Substitutions in a minibinder against a DUF416 family protein from Echinimonadaceae

Target sequence: MAFNDQLRELQSWQQAAYCAAIAERMLPNFQLFAEANDSEAGRKARAILDTVWEHLTVAGSRIDFVKQAEKLQELMPDPSIDDSLGCFLGLDAALAVDHCLQLLIQKDAEQVVSISRLSRASVARFIEATSELDQNEKLSSHPLMVFEHDSQDEILTHVENKAKLDYQHNKQLRQLIREQGVSSIGIER

Starting binder sequence: MSKKEELDAAFERFLRENAGDFTPEEVEVLRLYWKLQPSPKSRTAEETIEIILKELEKYRRRKQ

Predicted structure:
């Protein structure tokens, strides 16, 4: 079965956990950009993603994800104003958080496919912008792309191991990602 | 020389002139932060380096 089809066939809570883990890998990329602009946006985006984790890890939570998505829209980097690599990578991370929110609002399986693709594309953007690859060097062999591929496989394996929502299992996933110690492009947490 | 090349040259000069202030690990952190700098359209190399050094100080505090 193709990887994207495996993602589409996950149960709704498994898809949400997958998205949260991907966004967690990317969030430091946005936080660094926001801090470099002396902006509170990084802390605010952290808080928004934490509401997604709360939904997955705490029984009885009541979160208005439409309101969280509205807050996130105010934090989006704007490449028409700032065309730096850091801005594009920050936008990718903010869009990843938005995919988490949209999945929880709409329960649309294409959100999980979209965030998986977004994360890989963001790593590729970083590699292509910062590396000189010759004709025989493949993007897929770059250590960060291998890290991205292996991380997505590990996340999929983790969420597949529980057929029903398990708050502790989702806490373990969050810890697994945070223990990587670096973001998808190597920014230390 | 393009604006980008001028800024990169200024950054490399800064690293050479201040090599004793940083560990090899810290130099790699600075290089990563330089690659991810916000648009330099309204900033000098010195202003960007100042921002990146503030981020390095935050990194150092997290490692303490």

All structures and binding outcomes described here were predicted by computation, and none was measured.

1. The starting binder served as the template, and the first mutant changed its Tyr33 to Gln. This helix 2 tyrosine had rested against target Leu32. The resulting complex was predicted to be looser than the template's. The mutant could not be placed reliably on the target, perhaps because a polar amide replaced the ring poorly, and Tyr33 stayed.

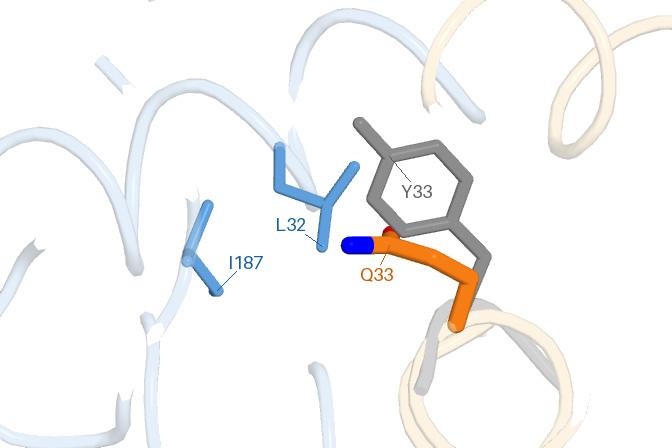
Binder Tyr33 to Gln, with the old side chain gray, the new one orange, and target Leu32 and Ile187 blue. Throughout, dashed lines are the polar contacts of just the one model drawn; the text goes by what most predictions agree on, which may be fewer bonds.

2. Leu36 to His altered a helix 2 residue that lay among target Leu32, Leu85, Gly86, Phe126, Ile185 and Ile187. With histidine, the binder was predicted to hold the target less firmly. No dependable binding mode emerged. A polar ring probably suited this hydrophobic patch badly, and the leucine was kept.

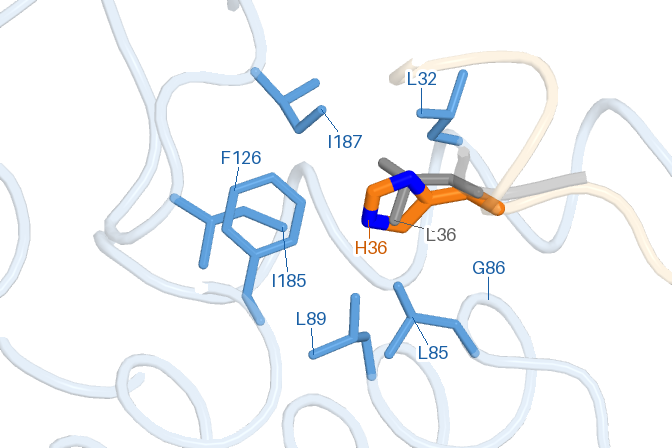
Binder Leu36 to His, with target residues including Leu85, Gly86 and Phe126.

3. Tyr33 to Trp enlarged the ring that had touched target Leu32. After this substitution, the binder was expected to bind more loosely. Its position on the target was uncertain, and aromatic character alone was apparently not enough here. The template was unchanged.

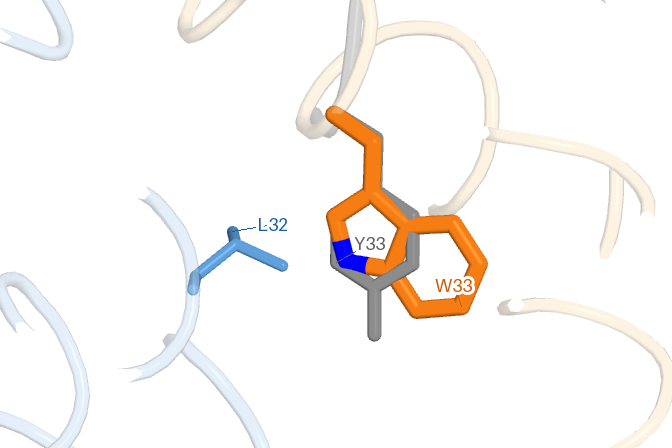
Binder Tyr33 to Trp beside target Leu32.

4. Tyr33 to Thr exchanged the same neighbour of target Leu32 for a small, branched residue. In short, the prediction was worse binding. Again no trustworthy complex was found, and tyrosine stayed. Together with Gln and Trp, this suggested that the size and shape of its ring mattered.

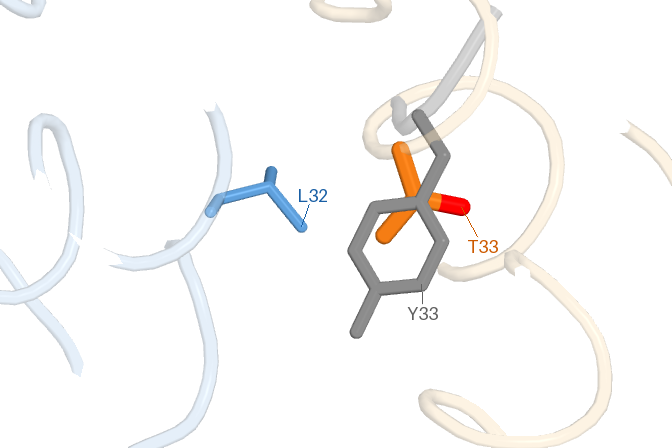
Binder Tyr33 to Thr beside target Leu32.

5. Glu55 to Asp shortened a helix 3 side chain that lay against target Leu32 and Glu35, close to the latter's negative charge. For this mutant, predicted affinity fell relative to the template, and it was dropped. Its placement was unresolved, but aspartate may have kept the repulsion while losing the reach needed for packing.

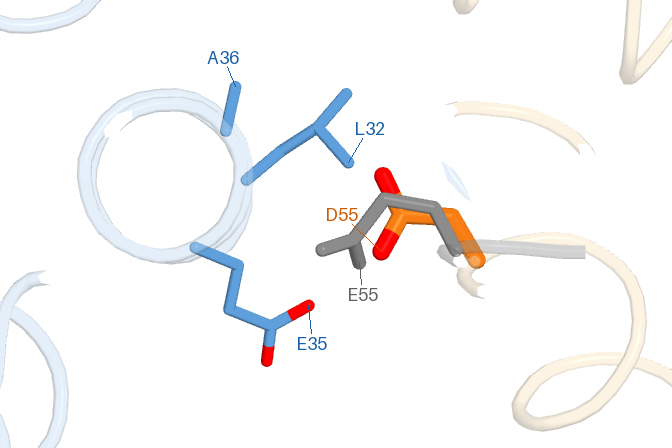
Binder Glu55 to Asp, with target Leu32, Glu35 and Ala36.

6. Ser39 to Lys changed a loop residue that touched target Asp82 and hydrogen-bonded to it through the binder backbone. The mutant ended up binding worse in the prediction, so serine remained. No clear arrangement was obtained. Despite the attractive charge, a long side chain may have fitted poorly against the acidic target loop.

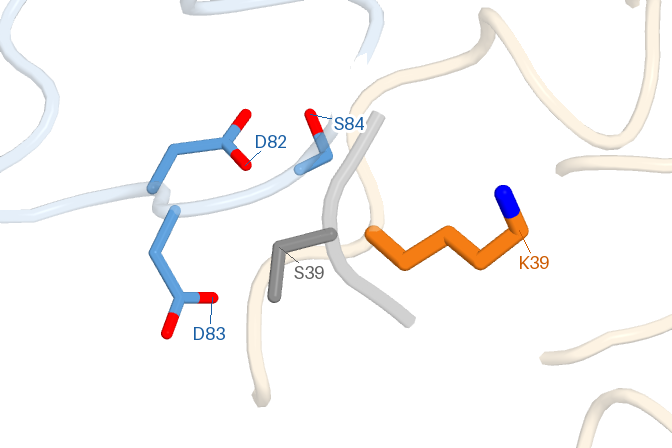
Binder Ser39 to Lys, with target Asp82, Asp83 and Ser84.

7. Tyr59 to Phe removed the hydroxyl from a helix 3 ring that leaned on target Glu188. The complex was computed to be tighter, and this mutant became the template. Phe59 still met Glu188, while binder Gln37 lost its backbone hydrogen bond to target Ser84 and binder Ile51 drew away from target Ala36. These contacts did not explain the gain.

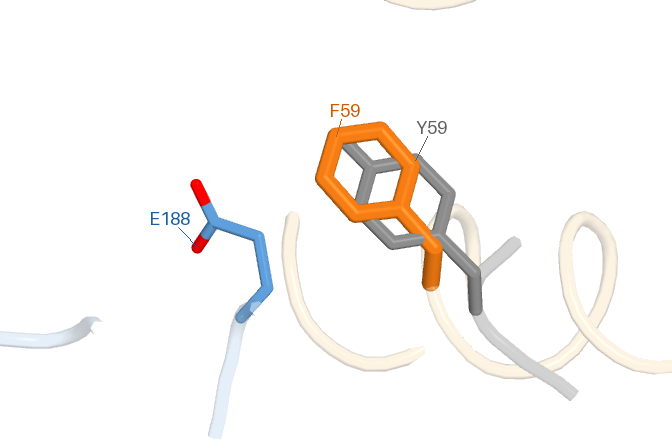
Binder Tyr59 to Phe beside target Glu188.

8. Ser39 to Phe came with Ile51 to Met. In the template, the serine hydrogen-bonded to target Asp82 and Asp83, and the helix 3 isoleucine grazed target Ala36. With both substitutions, the binder was predicted to hold the target far less firmly, and neither was kept. The complex could not be modelled with confidence. Loss of the small, hydrogen-bonding serine was a plausible cause, as with Lys39, although Met51 may have contributed.

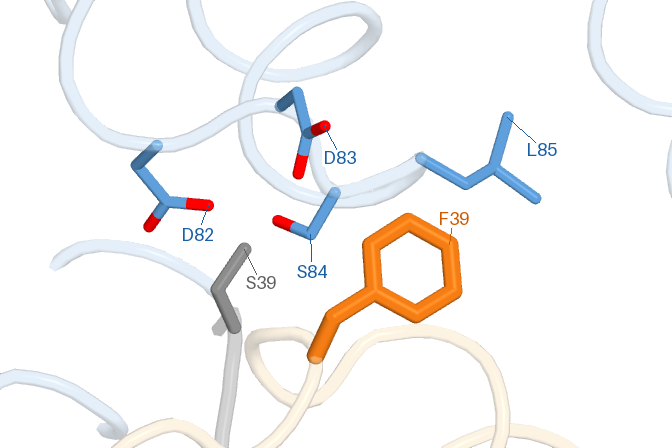
Binder Ser39 to Phe, overlaid on the earlier design's pose, with target Asp82, Asp83, Ser84 and Leu85.

9. Gln37 to Phe replaced a residue at the end of helix 2 that only brushed target Ala36 and Ser84. After the substitution, the binder was expected to bind far more tightly, and it became the template. The ring settled against target Leu32 and Ala36, probably covering nonpolar surface that glutamine had used poorly. Binder Leu36 left target Leu32 and gained a backbone-to-backbone hydrogen bond with target Gly86. In the binder loop, Pro38 lost its packing against target Phe33 and Ala36, while Ser39 and Lys41 gained contacts with target Ser84 and Asp83, respectively.

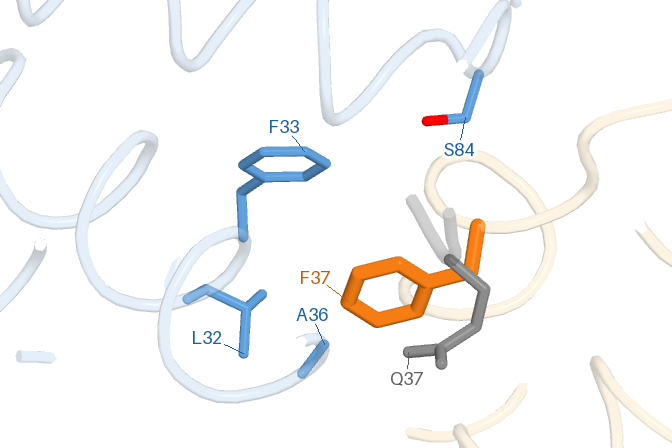
Binder Gln37 to Phe, with target Leu32, Phe33, Ala36 and Ser84.

10. Arg43 to Met was paired with Glu55 to Arg. The loop arginine had formed a salt bridge with target Asp82, and the glutamate had touched target Leu32, Glu35 and Ala36, hydrogen-bonding to the Ala36 backbone. Predicted affinity fell sharply, and the template stood. Met43 made no lasting contact. Arg55 bridged to target Glu35 and bonded to the target Glu188 backbone but left Ala36, and the binder loop lost hydrogen bonds to target Asp83. The losses at the two sites probably outweighed the new bonds.

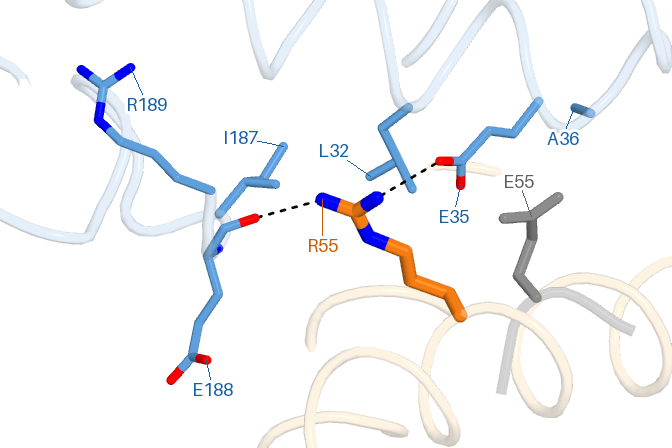
Binder Glu55 to Arg, with target residues including Leu32, Glu35, Ala36 and Glu188.

11. Binder Leu32 to Ala was combined with Phe37 to Gln, both in helix 2. The leucine had touched target Phe126, and the phenylalanine target Leu32 and Ala36. The mutant ended up with far worse predicted binding and was discarded. Ala32 still reached target Phe126, but Gln37 made only glancing contact, the binder shifted, and its backbone bond to target Gly86 disappeared. Removing the ring probably undid its earlier benefit, though the alanine's share was unknown.

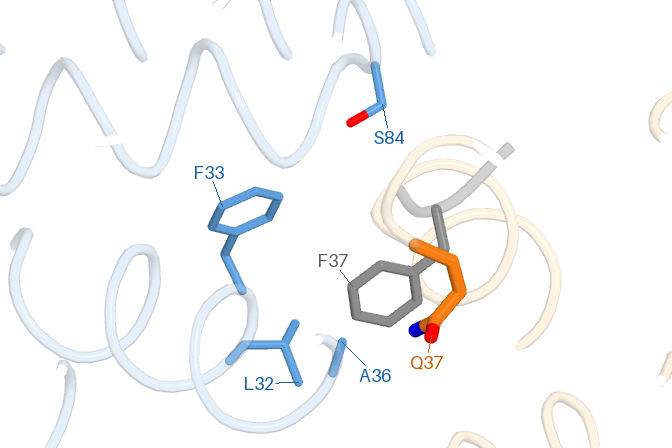
Binder Phe37 to Gln, with target Leu32, Phe33, Ala36 and Ser84.

12. Leu7 to Gln accompanied Pro38 to Val. The helix 1 leucine had no stable contact with the target, and the loop proline skimmed target Ser84 and Leu85. The complex was predicted to be tighter, and both substitutions entered the template. Gln7 stayed out of contact and Val38 scarcely met target Ser84. However, binder Phe37 now reached target Phe33 and binder Lys35 bonded to the target Thr130 backbone, while binder Lys41 lost its bond to target Asp83. Removing proline may have let helix 2 settle differently, but neither substitution was tested alone.

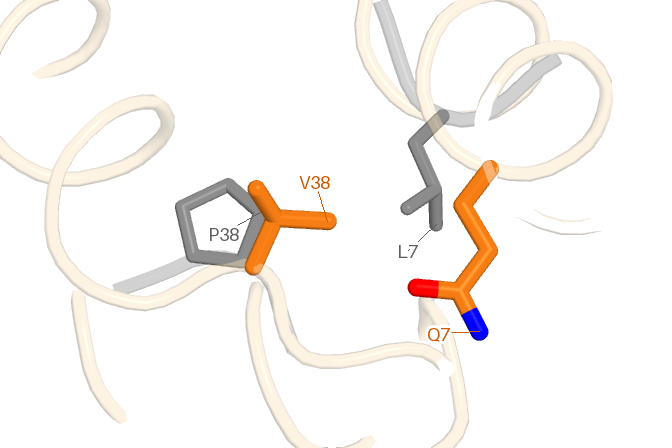
Binder Pro38 to Val and Leu7 to Gln, with no target residue near enough to draw.

13. Binder Leu32 to Met came with Glu55 to Lys. The leucine had rested on target Phe126, while the glutamate touched target Glu35 and bonded to the target Ala36 backbone. With this pair, the binder was modelled as holding the target less firmly, and the template was retained. Met32 had no steady partner. Lys55 formed a salt bridge with target Glu35 and bonded to the target Leu32 backbone, but gave up Ala36. Either lost contact could have accounted for the decline.

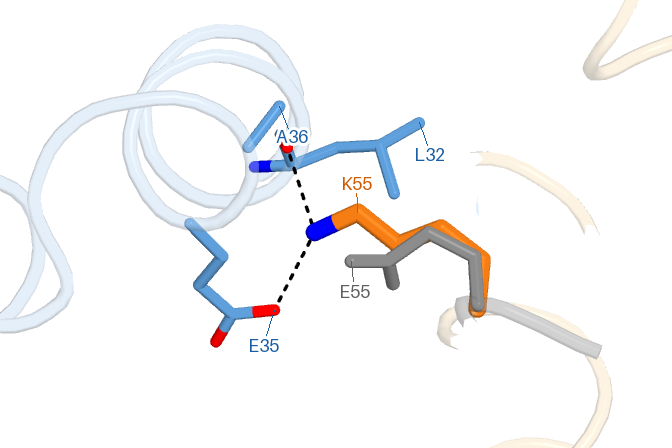
Binder Glu55 to Lys, with target Leu32, Glu35 and Ala36.

14. Ile51 to Lys and Lys58 to Leu both fell in helix 3, where the isoleucine had touched target Ala36 and the lysine had formed a salt bridge with target Glu35. After these substitutions, the binder was expected to bind more tightly, and both were carried forward. Lys51 kept the packing and added hydrogen bonds to target Asn37 and the Ala36 backbone. Leu58 lay against target Glu35, whose salt bridge passed to binder Arg62. The added polar bonds may have helped, although the two effects were not separated.

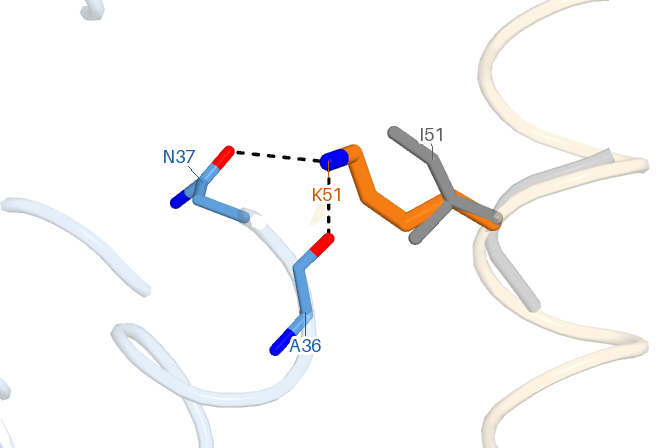
Binder Ile51 to Lys, with target Ala36 and Asn37.

15. Lys63 to Asn changed a residue at the end of helix 3 that by then hardly reached target Glu188. In brief, no change in binding was predicted, and lysine was kept. Asn63 made equally faint contact, suggesting that this position contributed little.

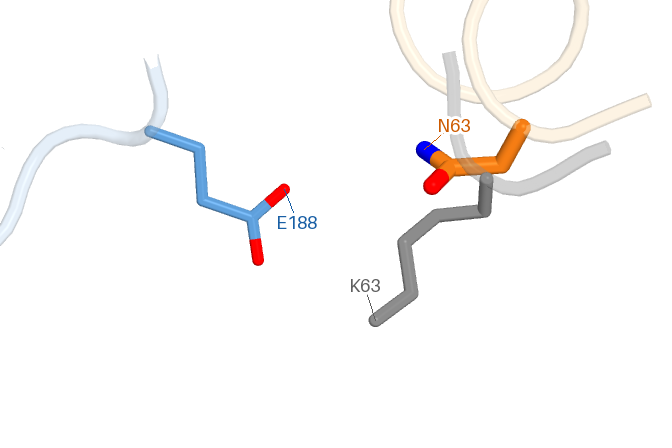
Binder Lys63 to Asn near target Glu188.

16. Phe37 to Gln was paired with Lys51 to Leu. The ring had covered target Leu32, Phe33 and Ala36, and the lysine had hydrogen-bonded to target Ala36 and Asn37. Computed affinity dropped steeply relative to the template, which was retained. Gln37 merely skirted the patch, Leu51 touched target Ala36 without hydrogen bonds, and binder Lys54 lost its salt bridge to target Asp38. This fitted a major role for the ring, with a possible further cost at position 51.

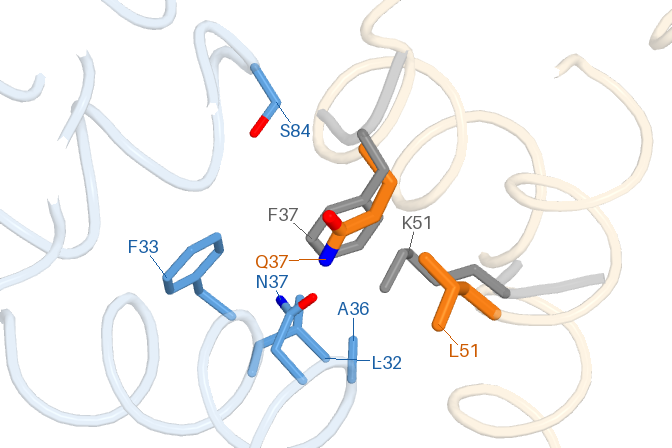
Binder Phe37 to Gln and Lys51 to Leu, with target Leu32, Phe33, Ala36, Asn37 and Ser84.

17. Glu55 to Arg, this time alone, replaced the residue that lay against target Leu32, Glu35 and Ala36 and bonded to the Ala36 backbone. The binder ended up binding worse in the prediction, and glutamate stayed. Arg55 paired with target Glu35 but lost Ala36. Despite some new bonds elsewhere, binder Leu36, Ser42 and Lys54 lost contacts with target Gly86, Ile81 and Asp38, respectively. Glutamate's fit apparently mattered more than relieving its charge repulsion.

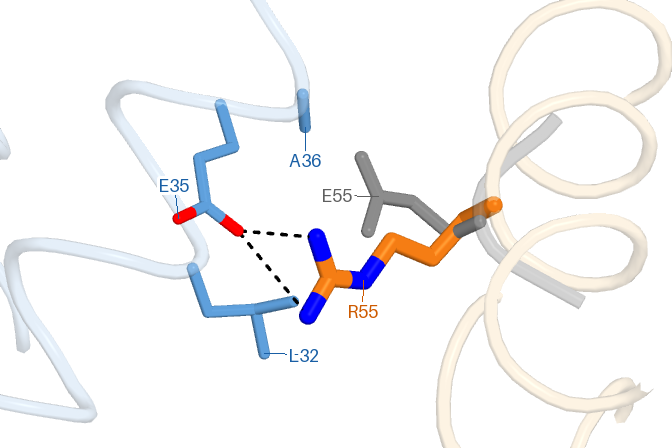
Binder Glu55 to Arg, with target Leu32, Glu35 and Ala36.

18. Lys41 to Phe replaced a loop residue that rested on target Asp83. The mutant was predicted to bind about as well as the template and was not adopted. Phe41 lay against target Ile81 instead, apparently trading one contact for another of similar worth.

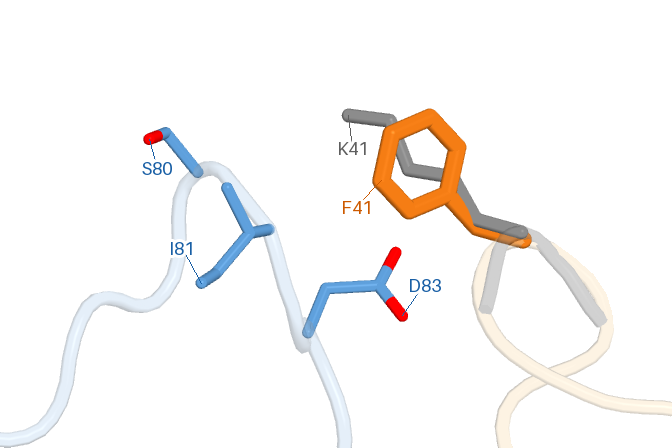
Binder Lys41 to Phe, with target Ser80, Ile81 and Asp83.

The best design was mutant 14, which carried Leu7 to Gln, Gln37 to Phe, Pro38 to Val, Ile51 to Lys, Lys58 to Leu and Tyr59 to Phe. Its interface was modelled with confidence, and its predicted binding was far better than the starting binder's.

Final binder sequence: MSKKEEQDAAFERFLRENAGDFTPEEVEVLRLYWKLFVSPKSRTAEETIEKILKELELFRRRKQ

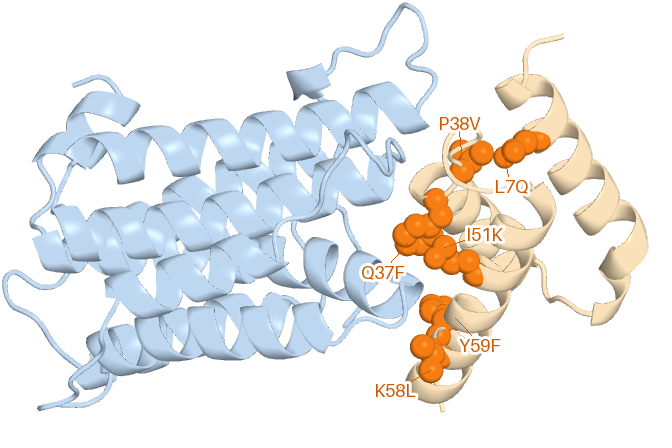
The whole final complex, with the target pale blue, the binder pale orange, and side chains that differ from the start as orange spheres.

The predictions favored a hydrophobic centre on binder helix 2. Phe37, the largest gain from a single substitution, covered target Leu32, Phe33 and Ala36. Binder Leu36 met target Leu85, Gly86 and Phe126, supported by binder Leu32 on target Phe126 and binder Tyr33 on target Leu32.

Around this centre, they favored polar side chains: a small Ser39 and a positive Arg43 facing target Asp83 and Asp82, and Lys51 and Glu55 hydrogen-bonding to the target Ala36 backbone. Evidence for binder positions 7, 32, 38, 43, 51 and 58 came only from paired substitutions, and the preference for Phe59 went unexplained. Binder positions 41 and 63 each tolerated the one change tried. The predictions argued against histidine at 36, glutamine at 37, bulky residues at 39, and replacing Tyr33. They also disfavored shortening Glu55 or reversing its charge, even when the reversal created a salt bridge.